User: How does this minibinder sit on its target, a haloacid dehalogenase from Bacillales?

Target: MKPTIKAFVFDVYGTLFDVHSVKTACDEQFPGKGDQISQAWRTKQLDYFFTRHIMGRYEDFSVVTRDALRYALSAAEVTWTIETEDALIATYADLSPYEEVEDVLHQLHHKQTIVLSNGTDAMLAELIQNAGFTDLFDELVSIDGIKQAKPSPAAYMHWFKNSGLKRDEVLFMSSNGWDIAGAKNFGFHTAWINRDGKPVDMPDLAPDAVYEDLSGILEWVTDEAAWP

Starting design: GILNKNQMYVLFNLALQAAFNEAKKKGEYSDEADEFLFELHDIFEELYENSDEMTLDDVEDIEEKLSGLDKELTEVVVKAVREYMAEN

Backbone model:
Amino acid sequence: MKPTIKAFVFDVYGTLFDVHSVKTACDEQFPGKGDQISQAWRTKQLDYFFTRHIMGRYEDFSVVTRDALRYALSAAEVTWTIETEDALIATYADLSPYEEVEDVLHQLHHKQTIVLSNGTDAMLAELIQNAGFTDLFDELVSIDGIKQAKPSPAAYMHWFKNSGLKRDEVLFMSSNGWDIAGAKNFGFHTAWINRDGKPVDMPDLAPDAVYEDLSGILEWVTDEAAWP
Amino acid sequence: GILNKNQMYVLFNLALQAAFNEAKKKGEYSDEADEFLFELHDIFEELYENSDEMTLDDVEDIEEKLSGLDKELTEVVVKAVREYMAEN
């Protein structure tokens, strides 16, 4: 039996939006290297963000994303210009949402819906607006506001401390196993959106539920007509 | 000691994690434990945002603010903070 959920909290990159949708742009600029560049880019983006957090040398996600791109391009042994770099960075503002996302968000209209992301305020606002999702979220919360990073407890606390909710009233969704482990460690209910069929990450912090896409989270919605 | 902005950043995460882990050892969060954790988070967020340095006077202020909420969690936090400051 699922608990009564009052707030649905969403990761963004890889969860609502396909971060590898930039592969086409990379391949157009550097034919035959789109997969290599996009994969290295995402890997280094997260690696840099986590390691900077650990070292106490915080930089916002936009800076880290550009640094990771420069690494990915160098590792692919291509030459590039600042104009190409800017064009590839700009694709992060226009990522493709996954097919089911809009329909699922519409079905959550009467629940509190929150984005909680490592992305900056500017990155989140532009991406959500370009997708047409602005009215589907009650809050867009960037961890950059406090210069912290997921999966630190401080990151999840940033939203939670002012929510007026209990931990067991929150369902957290992410496609990233490390984010699910962080949210589980913090005490939220967790739904891992395992789009790639990967094995469970950190089994001692296993998610409450696993779904192939976001549609499955609708089973957590309680019937509001049953409440007086 | 005196901690700079980068050290305050590291300490923020260390102190919150120490308090968080101690609260979890009791098997569940209470409303009282959450009140402590919320206040601790607010204190460090405000300190980090509004100060370029952290001193031993700040540690005493933290101890005073938190001890009325949960003495055991305060001791865990203050121990972690003092140990970090002694090593840095």

Advisor: Structures and substitution effects alike are inferred from computational predictions, not measured. The binder's first helix runs past target residues His53, Gln148, Pro153, Ala154 and Phe186. Its second helix meets the target's Ile146, Met157 and Lys161, and the connecting loop reaches target Arg167.

User: Binder Phe38, in the second helix, rests against the target's Met157, Phe160 and Lys161. How does F38M fare against the start?

Advisor: It is predicted to fare worse, so Phe38 stays. Methionine reaches the same residues, but a flexible chain probably fits them less snugly than a flat ring.

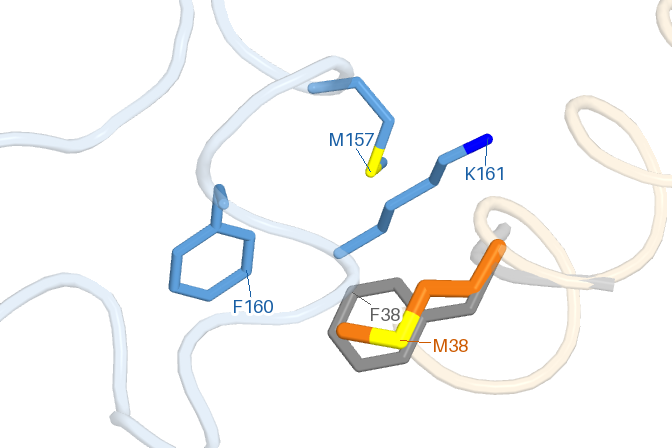
F38M beside target Met157, Phe160 and Lys161, with the old side chain gray, the new one orange and target residues blue. Dashes in these pictures mark polar contacts in a single prediction; a bond that most other predictions lack is treated as absent in the text.

User: Gln17, in the binder's first helix, touches target Pro153. Is the Q17I variant going to bind worse?

Advisor: No, modelled binding is about equal, and Gln17 remains. Isoleucine also touches Pro153, while binder Lys24 loses its hydrogen bond to the backbone of target Asn185. Extra hydrophobicity brings no evident benefit.

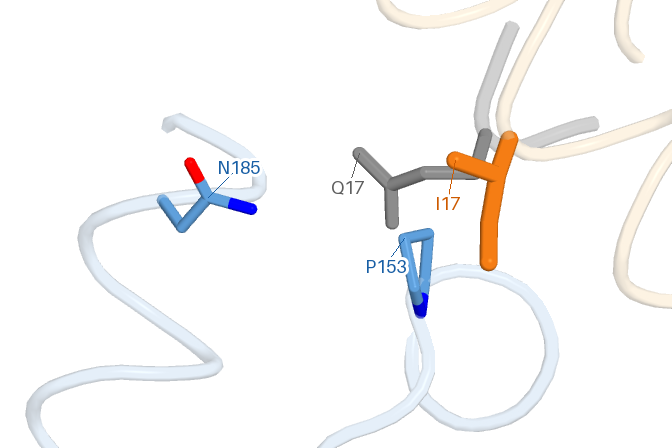
Q17I with target Pro153 and Asn185.

User: Binder Asn13, in the same helix, hydrogen-bonds to target Gln148. Assume N13R is introduced. Is binding predicted to drop?

Advisor: No, it is predicted to rise sharply, and this becomes the working design. Arginine lies against target His53 and hydrogen-bonds to the backbone of neighbouring Ile54, probably helped by its reach. Elsewhere, binder Tyr9 trades target His53 and Gly56 for a backbone hydrogen bond to Gln148, while binder Phe12 and Leu37 pick up target Ile146 and Met157, respectively.

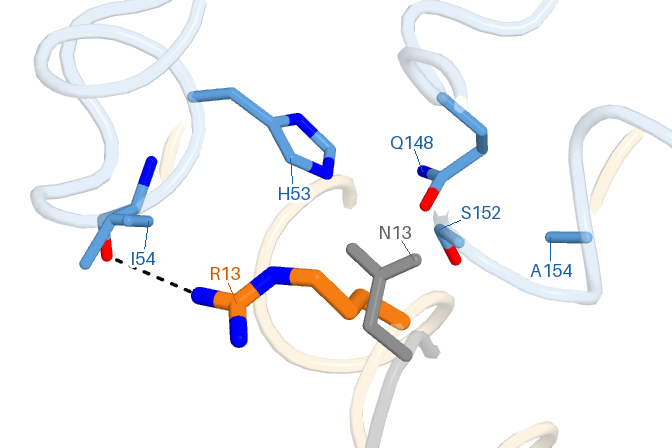
N13R among target His53, Ile54 and Gln148.

User: Binder Phe20, further along that helix, nestles against target Pro153, Asn185 and Phe186. Would F20K outcompete the working design?

Advisor: No, it is expected to lose badly and is dropped. The variant cannot be placed reliably on the target, so its contacts are unknown. A charge plausibly suits this largely nonpolar patch poorly.

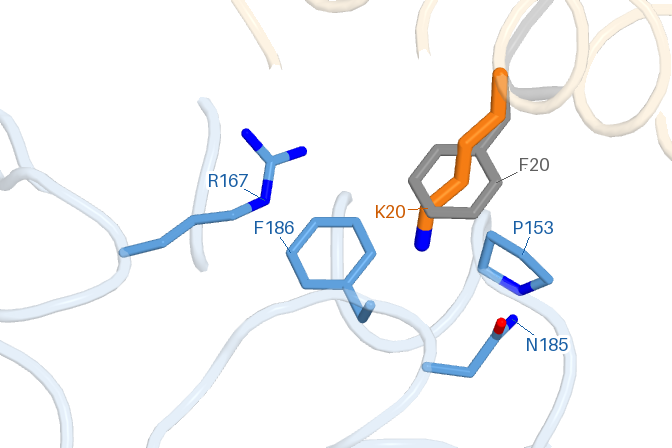
F20K laid onto the earlier design's pose, near target Pro153, Asn185 and Phe186.

User: Tyr48, in the binder's second helix, now touches target Ile146 and hydrogen-bonds to Gln148. Does Y48I cost any binding?

Advisor: No, it gains predicted binding and joins N13R in the working design. Isoleucine has no lasting target contact, but target Lys161 gains a hydrogen bond from binder His41 and packing from Asp42. The benefit may therefore be indirect.

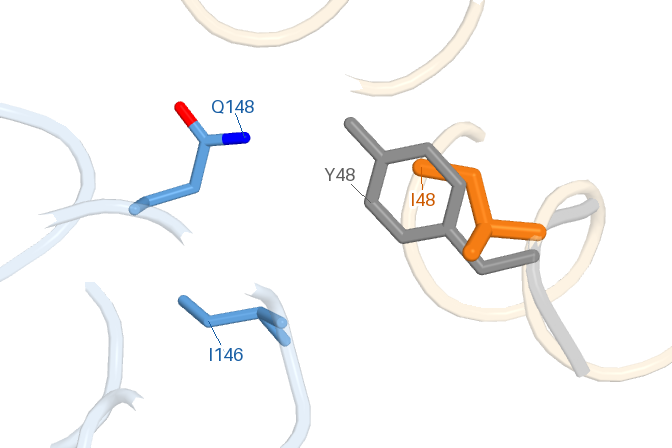
Y48I with target Ile146 and Gln148.

User: Back at binder Phe38, against target Met157, Phe160 and Lys161, how does F38H fare?

Advisor: Far worse in the prediction, so phenylalanine stays. Histidine misses Phe160, and the newly gained Lys161 contacts disappear. Its smaller, polar ring seems a poor cover for this hydrophobic surface.

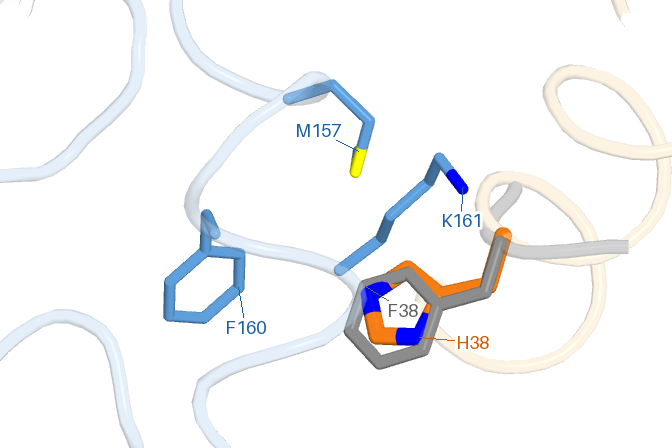
F38H beside target Met157, Phe160 and Lys161.

User: Binder His41, in the second helix, touches target Ala154, Met157, His158 and Lys161, hydrogen-bonding to Lys161 and the Ala154 backbone. Will H41F bind worse?

Advisor: No, computed binding is about equal, and His41 is retained. Phenylalanine keeps those neighbours and adds target Ile146, perhaps offsetting the lost hydrogen bonds. However, binder Phe12 and Glu45 lose Ile146, and Asp42 packs against Lys161 no longer.

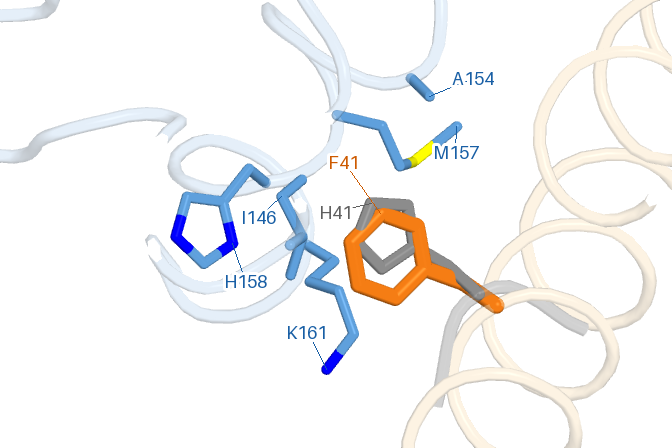
H41F among target Ile146, Ala154, Met157, His158 and Lys161.

User: Assume H41W replaces that same hydrogen-bonding histidine. Is binding predicted to drop?

Advisor: Yes, it is predicted to drop, so His41 stays. Tryptophan makes and displaces the same contacts as phenylalanine, and binder Arg13 gains a hydrogen bond to the target's His53 backbone. The contacts don't explain the difference, though the larger ring may crowd the site.

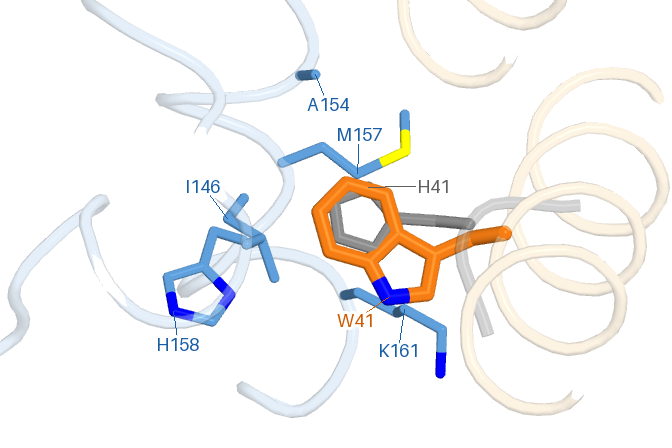
H41W among target Ile146, Ala154, Met157, His158 and Lys161.

User: Would F20S, replacing the binder's ring against target Pro153, Asn185 and Phe186, outcompete the working design?

Advisor: No, it is predicted to lose and is set aside. Serine only grazes Pro153, probably being too small for the patch. Binder Tyr29 loses a hydrogen bond to the Asn185 backbone, and contacts with target Lys161 thin out.

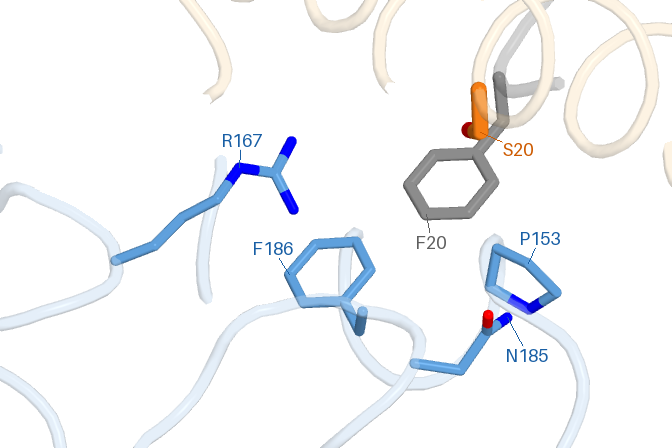
F20S near target Pro153, Asn185 and Phe186.

User: Tyr29, in the binder's loop, lies against target Arg167, Phe186 and Gly187 and hydrogen-bonds to the backbones of Asn185 and Phe186. Does Y29H cost anything?

Advisor: No, predicted binding holds, though Tyr29 is kept. Histidine touches only Arg167, with a new hydrogen bond there that may compensate.

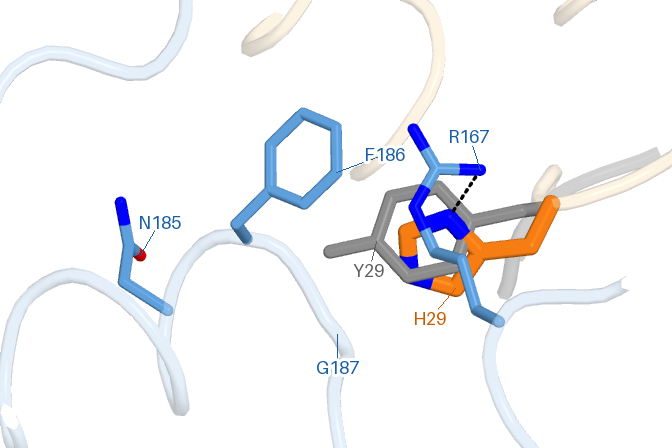
Y29H with target Arg167, Asn185, Phe186 and Gly187.

User: F20L puts leucine where binder Phe20 meets target Pro153, Asn185 and Phe186. How does it fare?

Advisor: It is predicted to fare far worse, so Phe20 remains. Leucine keeps Pro153 and Phe186 but misses Asn185, and some contacts with target Ile146 and Lys161 go too. Ring shape seems to matter beyond hydrophobicity, although why leucine suffers more than serine is unclear.

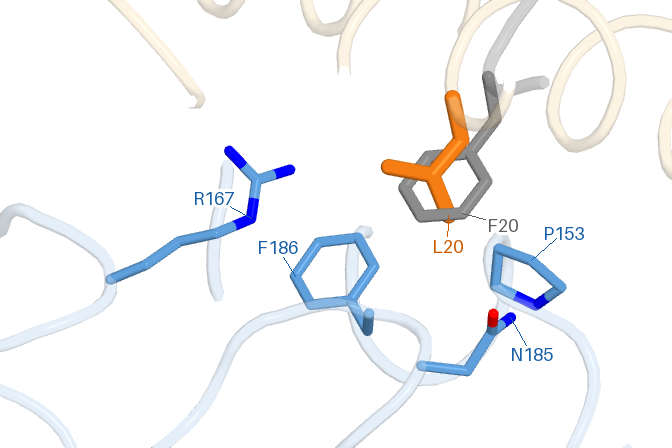
F20L near target Pro153, Asn185 and Phe186.

User: Asp31, in the binder's second helix, forms a salt bridge with target Lys166. Is D31E going to bind worse?

Advisor: No, it is expected to bind about equally, and Asp31 stays. Glutamate makes no persistent target contact, suggesting that the bridge contributes little.

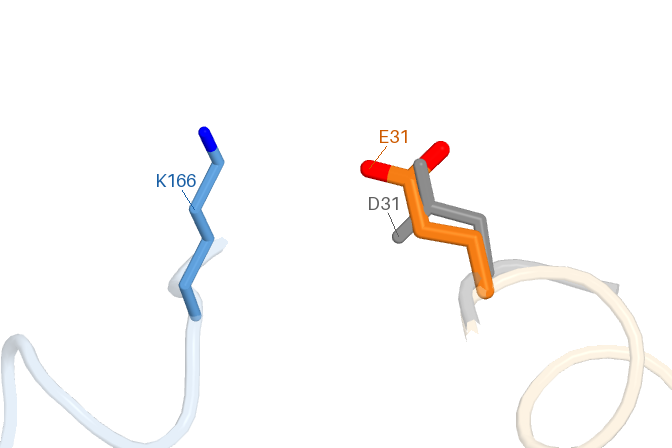
D31E with target Lys166.

User: Binder Arg13 touches target His53, bonds to the Ile54 backbone, and uses its own backbone to bond to Gln148. Assuming R13Y, is binding predicted to drop?

Advisor: Yes, a drop is predicted, so arginine stays. Tyrosine leans on target His53 and Ser152 but makes neither hydrogen bond, and packing alone apparently cannot replace them.

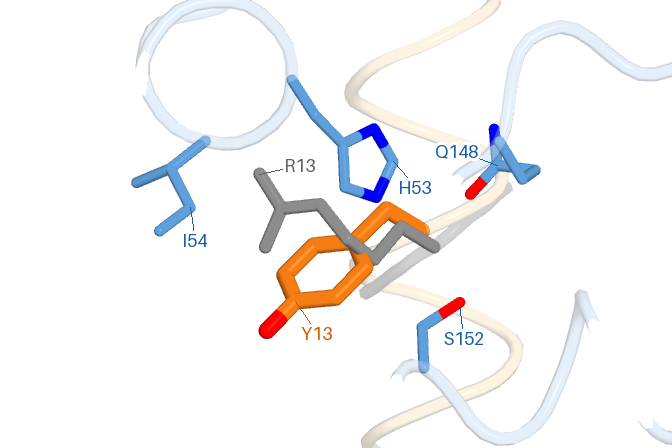
R13Y among target His53, Ile54, Gln148 and Ser152.

User: Leu16, in the binder's first helix, contacts target Ala154. Would L16F outcompete the working design?

Advisor: Yes, the prediction suggests it would, and it is carried forward. Phenylalanine spans target Pro153, Ala154 and Met157, likely covering more of this helix's nonpolar face.

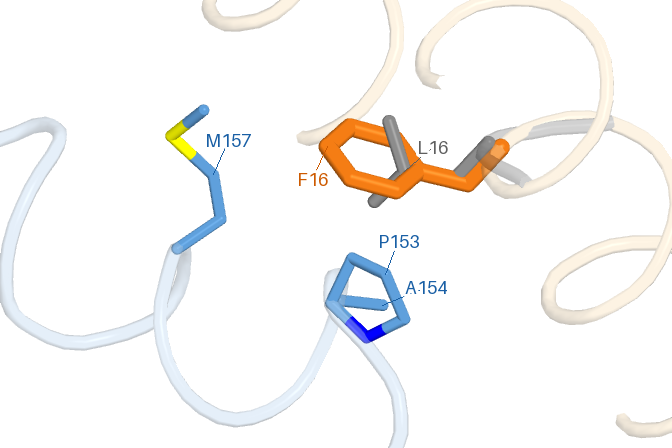
L16F beside target Pro153, Ala154 and Met157.

User: Asp34, in the binder's second helix, pairs with target Arg167. Does D34E cost any binding?

Advisor: No, modelled binding holds, and Asp34 is retained. Glutamate preserves the salt bridge, so either acid seems to serve. Binder Tyr29 loses its bond to target Asn185 and its packing against Phe186 without evident penalty.

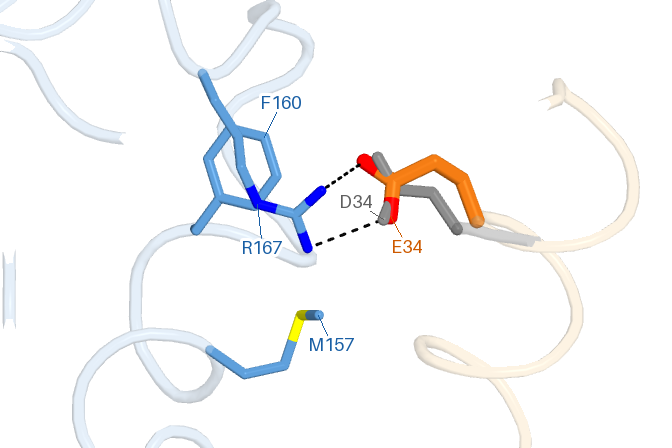
D34E with target Met157, Phe160 and Arg167.

User: Lys24, in the binder's first helix, hydrogen-bonds to the side chain and backbone of target Asn185. How does K24N fare?

Advisor: About equally in the prediction, leaving the working design unchanged. Asparagine has no stable hold on the target, so those bonds appear dispensable, perhaps because water competes for them.

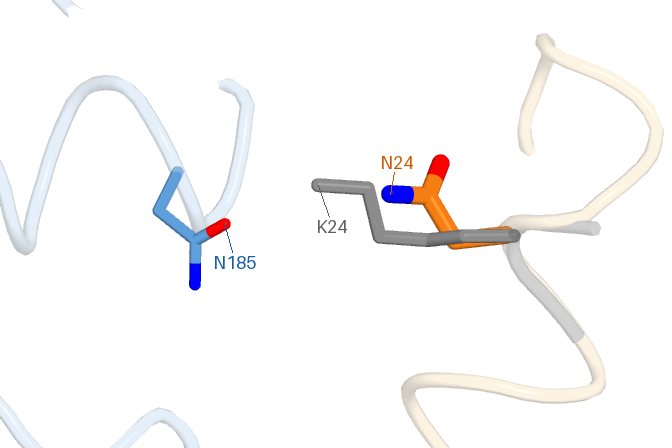
K24N with target Asn185.

User: Which design comes out best, and what does this target want?

Advisor: The best carries N13R/L16F/Y48I and is predicted to bind far better than the start.

Final design: GILNKNQMYVLFRLAFQAAFNEAKKKGEYSDEADEFLFELHDIFEELIENSDEMTLDDVEDIEEKLSGLDKELTEVVVKAVREYMAEN

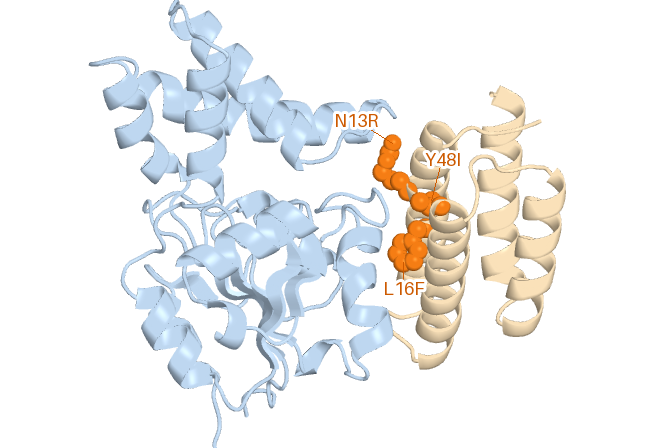
The whole final complex, with the target pale blue, the binder pale orange and side chains that differ from the start as orange spheres.

The predictions favor phenylalanines at binder positions 16, 20 and 38, covering the target's Pro153, Ala154, Met157, Phe160 and Phe186. They also favor arginine at 13, long enough to hydrogen-bond to the target's Ile54 backbone. Binder position 41 accepts histidine or phenylalanine, and 48 does better with isoleucine than tyrosine despite losing direct contact. Positions 17, 24, 29, 31 and 34 each tolerate the one substitution tried, without gain. The changes to avoid are smaller, more flexible or more polar side chains at 20 and 38, tyrosine at 13 and tryptophan at 41.